The surface this antibody Fv covers on its target, an SF0329 family protein from Clostridioides, spans helices and loops where aromatic and aliphatic side chains lie among acidic ones. All structures here are computed, as is every verdict on whether an edit helps, harms or spares binding; nothing is measured.

Target: MVNKNGFFNEFDFYEAVNICLNISIEDAIKSYNILVKSLVMLDKRLGKRRLKNIYEDIEKENNLVKKFYNIRVESENMILKKNA

Starting design: VH: EVQLQESGPSLVKPSQTLSLTCSVTGDSITNYYWSWIRKFPGNKLEYMGYINYDGSTYYHPSLKSRISITRDTSKNQYYLQLNSVTTEDTATYYCARPGGDYWGQGTSVTVSS VL: DIVLTQSPATLSVTPGDSVSLSCRASQSVRSLLHWYQQKSHESPRLLIKYAKILSSGIPSRFSGSGSGTDFTLSINSVETEDFGMYFCQQDYTKSLTFGGGTKLEIK

The two are predicted to dock like this:
């Protein structure tokens, strides 16, 4: 995880995990905490249909959120296209 | 750890622009949304706006015509400009990381002739 | 804008009393409601996040409950350091708002 030269510290990471375990995936997706948003991309409660539906929103997100999203999509063997 | 510190003038004349700086250490301002909040006499808090990790901004509608939030990522600082101030803008101004327990100490600004 | 209405405006209590502070939202904010304490001459301090999650370092006498539009901050056995202002805050919408505050004061 990232905690180097002031990017993210271990304390912020553990707090984000605790938040993700204690709130709904929809509340986590809306959170302004980018660690929470990033971690929820890996949550099994967030299914393939929902992952497709948020694609364009994720394209506008912080690079860390996008990285976690792409890891999840790749692990699920999904093919994504721009919404028409 | 993460620290935020406001700096700027404590006295501004009506019709002038209030300019404040938030200096951030222990975190990169490109990692989060970074906010300006003010506390009026009478203990009321107003969320003024924020700057996103990508540099885009959100402003409270009541301030949208007068407010600007900008940043300098090389200095790890972000800024508040509030144009055309009146005595009603007298408040303590805070910078803060959103959803967070990270606030600056606040800087008291009086708008007076 | 989502209006957060806090009641009562002032709550006068004796140390040792247990109290509840109310925050009502004009529309659902789901669980995206947070509680802050602000003592005189201090910056706000986050007490409760996401309606119910106790922030790190906050004593267990503080707790939060509710979802949707009705939220409660509870303090079990108020201590002298607990007196001050309490604010709820929502970040469900981009137009983040604070409640008007409850002043907790010694009787």
């Amino acid at each position: 995880m990232v905690n180097k030269n002031g990017f993210f510290n271990e304390f912020d990471f553990y707090e984000a995990v605790n938040i993700c375990l204690n709130i709904s995936i929809e509340d986590a997706i809306k959170s302004y905490n980018i660690l929470v948003k990033s971690l929820v991309m890996l949550d099994k409660r967030l299914g393939k249909r929902r992952l497709k539906n948020i694609y364009e929103d994720i394209e506008k997100e912080n690079n860390l959120v996008k990285k976690f999203y792409n890891i999840r999509v790749e692990s699920e063997n999904m093919i994504l296209k721009k919404n028409a | 750890e993460v620290q935020l510190q406001e700096s700027g003038p404590s006295l501004v004349k009506p019709s002038q622009t209030l300019s404040l700086t938030c200096s951030v250490t222990g975190d990169s301002i490109t990692n989060y949304y970074w906010s300006w909040i003010r506390k009026f006499p009478g203990n009321k808090l107003e969320y003024m706006g924020y700057i996103n990790y990508d540099g885009s901004t959100y402003y409270h509608p009541s301030l949208k015509s007068r407010i600007s939030i900008t940043r300098d990522t090389s200095k790890n600082q972000y800024y508040l400009q509030l144009n055309s101030v009146t005595t009603e803008d007298t408040a303590t101004y805070y910078c803060a990381r959103p959803g967070g327990d990270y606030w600056g100490q606040g800087t008291s600004v009086t708008v007076s002739s | 804008d989502i209006v957060l209405t806090q009641s009562p405006a002032t709550l006068s209590v004796t140390p040792g009393d247990s109290v509840s502070l109310s925050c009502r939202a004009s529309q659902s904010v789901r669980s995206l409601l947070h509680w802050y304490q602000q003592k005189s001459h201090e910056s706000p301090r986050l007490l409760i996040k996401y309606a119910k999650i106790l922030s790190s370092g906050i004593p267990s006498r503080f707790s939060g409950s509710g979802s949707g539009t009705d939220f409660t901050l509870s303090i079990n056995s108020v201590e002298t350091e607990d007196f001050g202002m309490y604010f709820c805050q929502q970040d469900y919408t981009k137009s983040l708002t604070f409640g008007g505050g409850t002043k907790l004061e010694i009787k």

Binder residues carry H: (heavy) or L: (light), target residues have no prefix, and numbering is sequential along each chain. The parent is the best design so far.

What do H:Y32G, L:D91F and L:Y92H do together? The modelled interaction gets weaker. The original residues, in CDR-H1 and CDR-L3, rest against F8, Y32 and K30 respectively. Glycine removes a ring and phenylalanine adds one, but the mutant cannot be placed reliably on the target, and no single edit can be blamed.

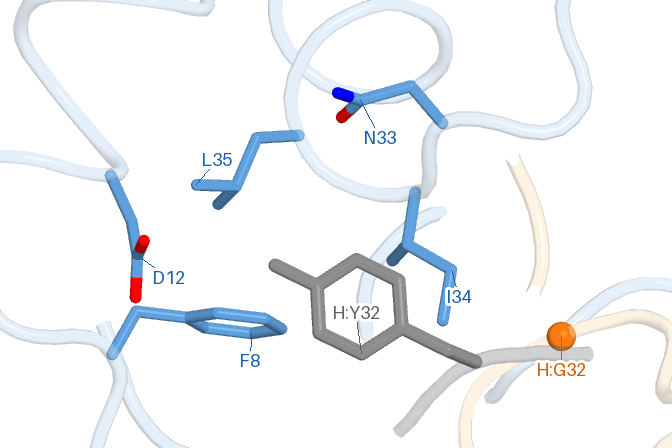
H:Y32G near F8, D12 and I34, with the old side chain gray, the new orange and target residues blue. In every panel, a dashed line is a polar contact in that particular model; the text goes by what most predictions agree on, which may be fewer bonds.

How does L:Y50H fare in CDR-L2? It is expected to reduce affinity. The tyrosine covers I19 and I23 and hydrogen-bonds to S31. The mutant's pose is uncertain, but a smaller, more polar ring plausibly suits those isoleucines less well.

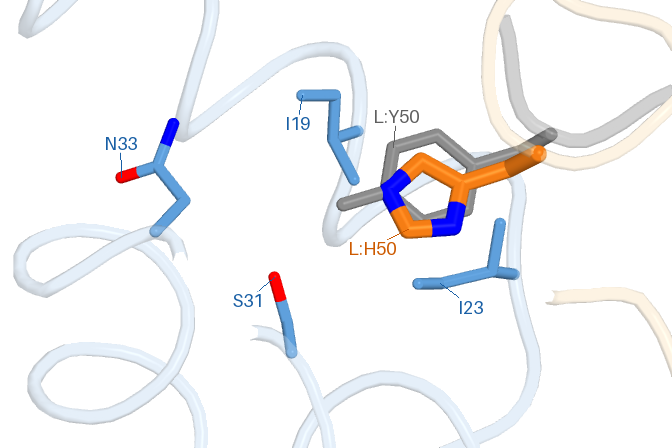
L:Y50H near I19, I23 and S31.

What follows from combining H:Y53F, L:L32F and L:S56R? The modelled interaction gets stronger, and this mutant becomes the parent. In CDR-H2, H:F53 gives up hydrogen bonds to E61 and N62 and lies against I34 and N62. In CDR-L1, L:F32 keeps leucine's contacts with D27 and K30 and also reaches S31, while L:R56 meets F11 as serine did. Broader nonpolar contact may help, though the edits share the credit.

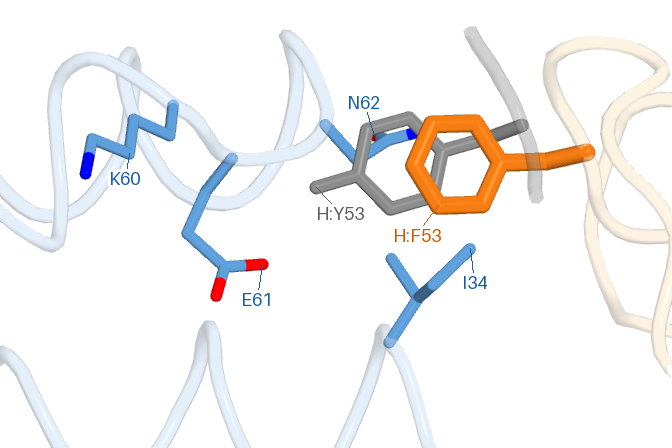
H:Y53F near I34, E61 and N62.

What about H:P98L in CDR-H3? It is expected to enhance affinity and is carried forward. Proline makes no lasting contact, whereas leucine reaches the target's Y32, which L:D91 now also touches. A branched hydrocarbon against an aromatic ring is the likely benefit.

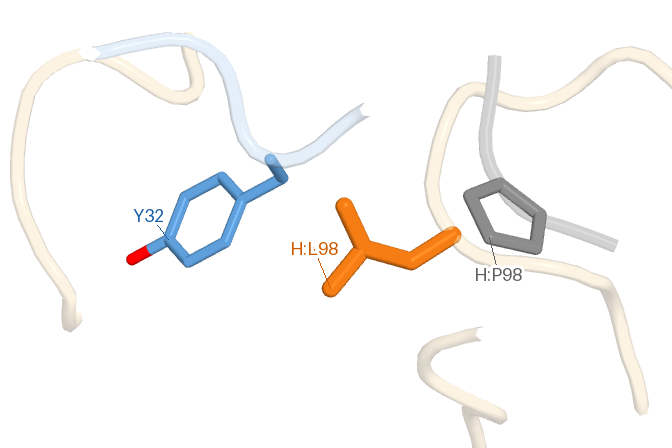
H:P98L beside the target's Y32.

What if H:F53Y and L:R56S restore their starting residues? Predicted binding becomes much weaker. Tyrosine hydrogen-bonds to the N62 backbone but loses the contact phenylalanine makes with E61 in this parent. Arginine leans on F11 and forms a salt bridge with E15, while serine only grazes E15. That lost pairing may contribute.

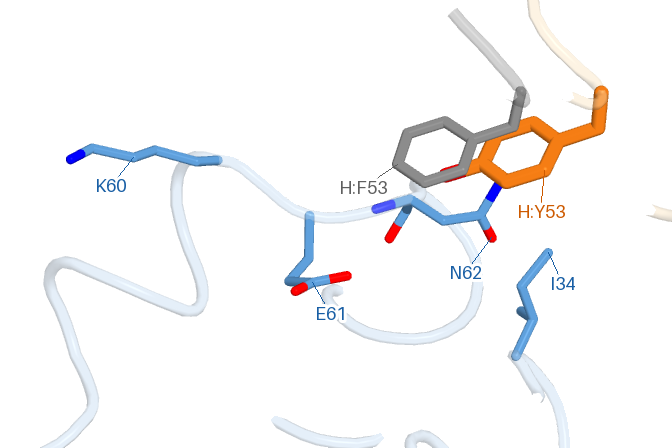
H:F53Y near I34, E61 and N62.

And if H:F53Y comes with L:F32L instead? The modelled interaction weakens. Tyrosine keeps the ring's contacts and adds hydrogen bonds to E61 and the K60 backbone. Leucine still meets D27 and K30, but neighbouring L:S31 loses its hydrogen bond to D27. New hydrogen bonds in one place need not improve the whole.

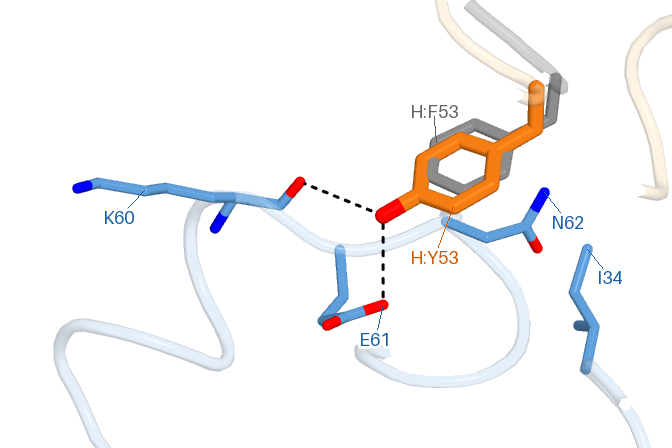
H:F53Y near K60, E61 and N62.

What does H:R97K do in CDR-H3? A large drop in affinity is expected. Arginine forms a salt bridge with D12; lysine, equally charged but shorter, finds no stable partner. In this parent, losing the bridge is a plausible cause.

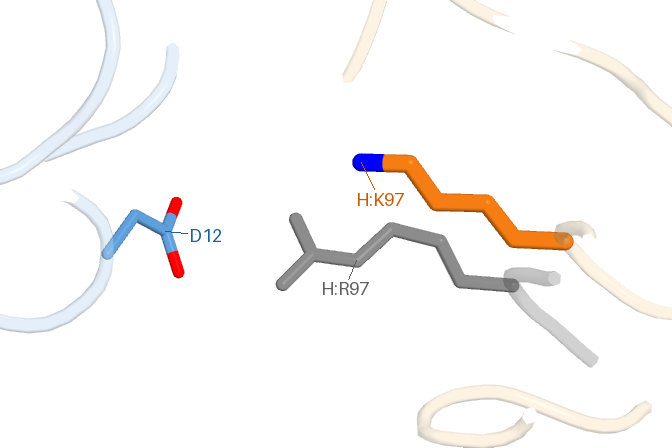
H:R97K beside D12.

How do H:N31L, L:I53N and L:R56S work out? The modelled interaction gets far weaker. Leucine settles against F7 and F8, where asparagine made only glancing contacts. In CDR-L2, however, L:N53 loses isoleucine's hold on I19 and N22, and L:S56 trades the F11 contact and E15 salt bridge for a backbone hydrogen bond to E15. The light-chain losses probably outweigh any gain.

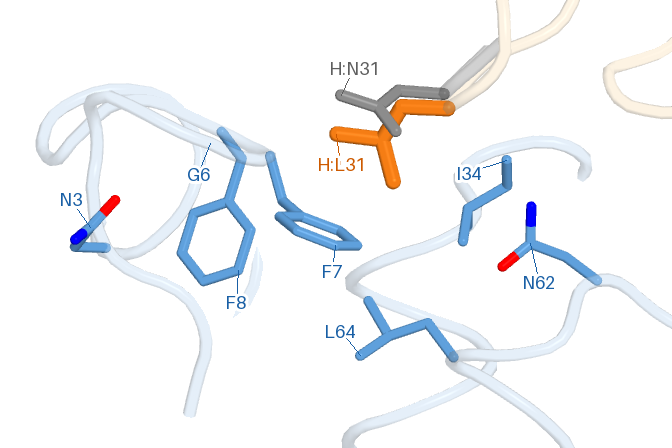
H:N31L near G6, F7 and F8.

What comes of H:N31W, H:R97K and L:R30K? Predicted affinity falls sharply. Tryptophan reaches F7, but the arginines' salt bridges, from H:R97 to D12 and from L:R30 to D27, dwindle to faint contacts. Lysine apparently cannot reproduce the pairing of arginine's broad guanidinium group at these sites.

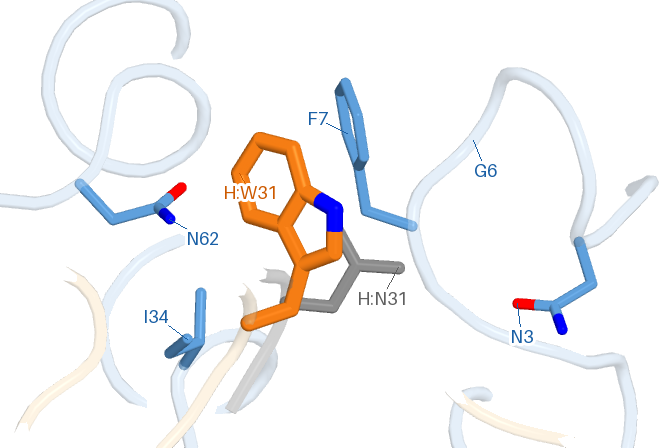
H:N31W near F7, I34 and N62.

What happens when H:N52S accompanies H:R97K? The modelled interaction gets stronger, and both edits enter the parent. Neither asparagine nor serine at this CDR-H2 position holds the target, and lysine gives up the D12 bridge, merely brushing F7. Elsewhere, H:Y32 gains contact with I34 and a hydrogen bond to its backbone, H:N31 makes a backbone hydrogen bond to N62, and acidic H:D27 and H:D101 no longer crowd D12. Since H:R97K alone fares badly, the serine may permit a better seating of CDR-H1, though the contacts do not show how.

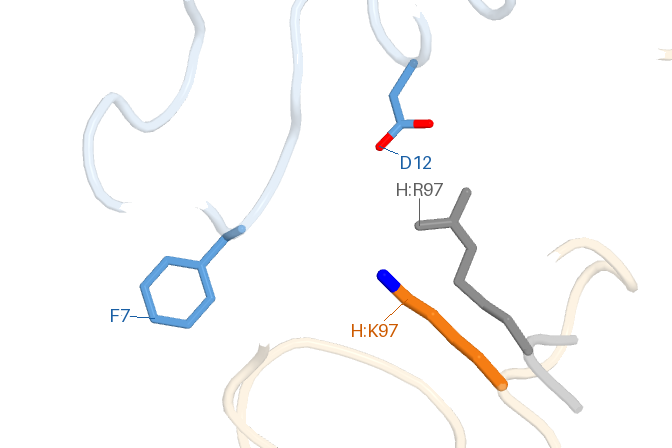
H:R97K near F7 and D12.

Where does H:F53V lead? It is expected to reduce affinity greatly. Phenylalanine spans E61 and N62, while valine reaches only E61. H:Y33 gains a hydrogen bond to E61 but leaves I34, and H:Y32 loses its bond to the I34 backbone. The ring seems to support its neighbours' contacts too.

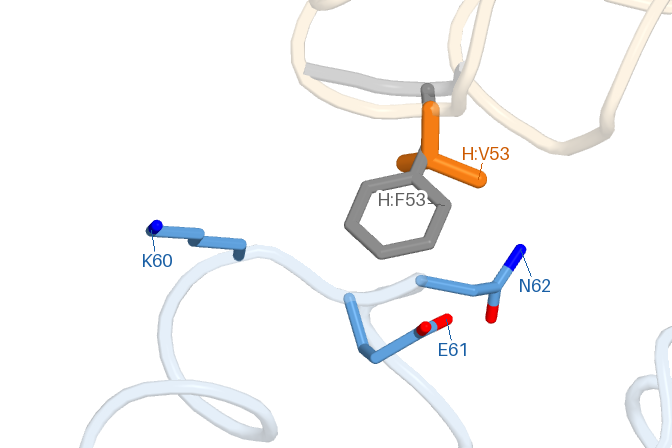
H:F53V near K60, E61 and N62, with the old binder laid onto the new pose.

What is the effect of H:D27W with L:Y50F? Predicted binding is about unchanged, so the parent stays. Tryptophan covers G6, F7 and F8, where aspartate only skimmed F7. Phenylalanine keeps I19 and I23 but cannot hydrogen-bond to S31. Either both edits are tolerated or their effects cancel.

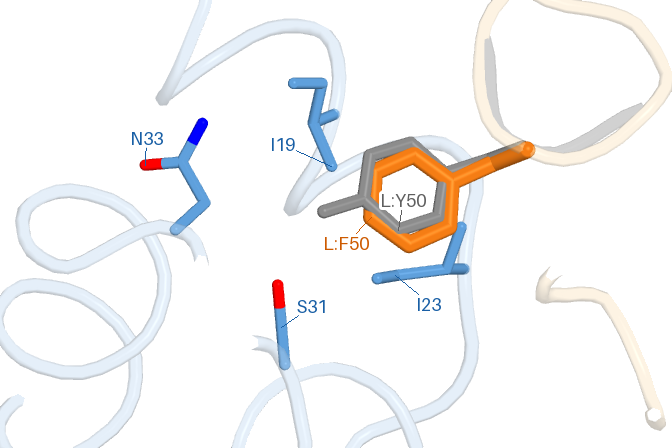
L:Y50F near I19, I23 and S31.

How does the interface take L:R30Y, L:K49Y and L:D91H? The modelled interaction becomes much weaker. L:Y30 lies against K30 instead of bridging to D27. Framework residue L:Y49 keeps I19 but replaces the E15 salt bridge with hydrogen bonds to E15 and N18, and L:H91 still meets Y32. The pose shifts, perhaps because those charged anchors are gone.

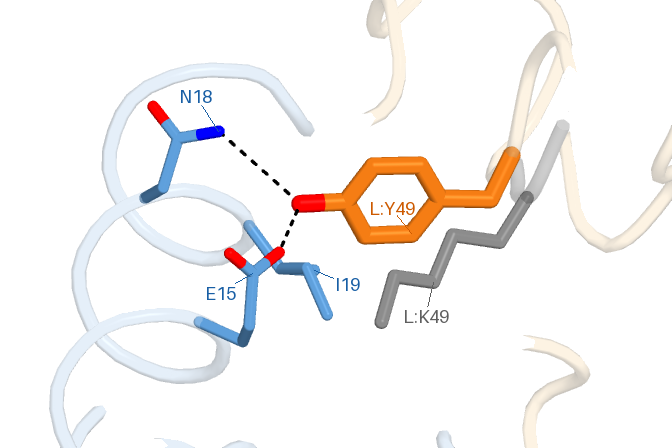
L:K49Y near E15, N18 and I19.

What does L:Y92P bring to CDR-L3? A steep loss of affinity is predicted. Tyrosine rests against K30 and makes a backbone hydrogen bond to it; proline does neither, and L:L96 loses contact with Y32. Proline's constrained backbone may reshape the loop.

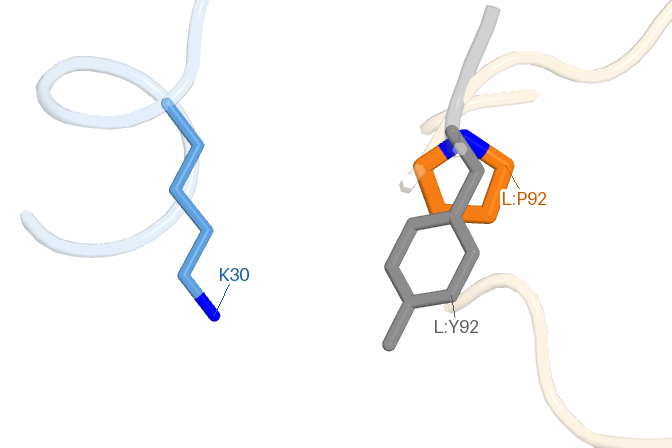
L:Y92P beside K30.

What about H:F53W together with L:R30Y? The computed interaction is far weaker. Tryptophan contacts I34 instead of E61 and N62, and tyrosine trades the D27 salt bridge for contact with K30. The pose shifts, and CDR-H1 loses its hydrogen bonds to I34 and N62. Extra bulk, lost charge or both could be responsible.

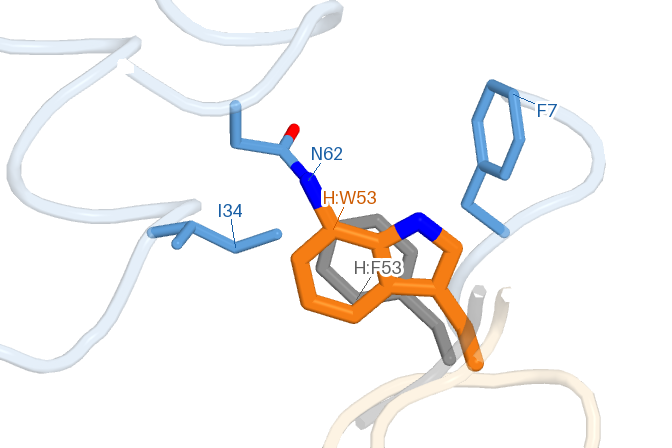
H:F53W near F7, I34 and N62, with the old binder laid onto the new pose.

The best design overall carries H:N52S, H:Y53F, H:R97K, H:P98L, L:L32F and L:S56R. Its interface is confidently modelled, and its predicted binding is far stronger than at the start.

Final design: VH: EVQLQESGPSLVKPSQTLSLTCSVTGDSITNYYWSWIRKFPGNKLEYMGYISFDGSTYYHPSLKSRISITRDTSKNQYYLQLNSVTTEDTATYYCAKLGGDYWGQGTSVTVSS VL: DIVLTQSPATLSVTPGDSVSLSCRASQSVRSFLHWYQQKSHESPRLLIKYAKILSRGIPSRFSGSGSGTDFTLSINSVETEDFGMYFCQQDYTKSLTFGGGTKLEIK

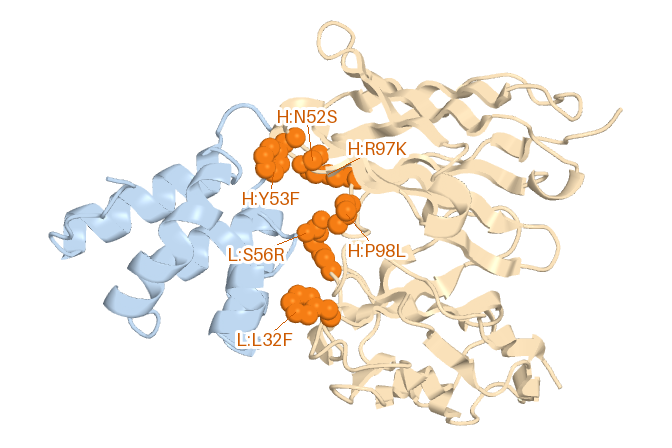
The final complex, with the target pale blue, the binder pale orange and side chains that differ from the start as orange spheres.

Against this target's loops, the predictions favor nonpolar and aromatic contact: H:L98 on Y32, H:F53 along E61 and N62, and H:Y32 and H:Y33 around I34. On the light chain they favor a six-membered ring at L:50 over I19 and I23, nonpolar L:I53 nearby, and aromatic L:F32 and L:Y92 at K30. Positive side chains suit the acidic helices, with L:R30 facing D27 and L:K49 and L:R56 near E15, though this evidence comes from combined edits. The models discourage valine at H:53, histidine at L:50, proline at L:92 and trading the light chain's salt bridges for tyrosines. They favor lysine at H:97 only alongside H:S52.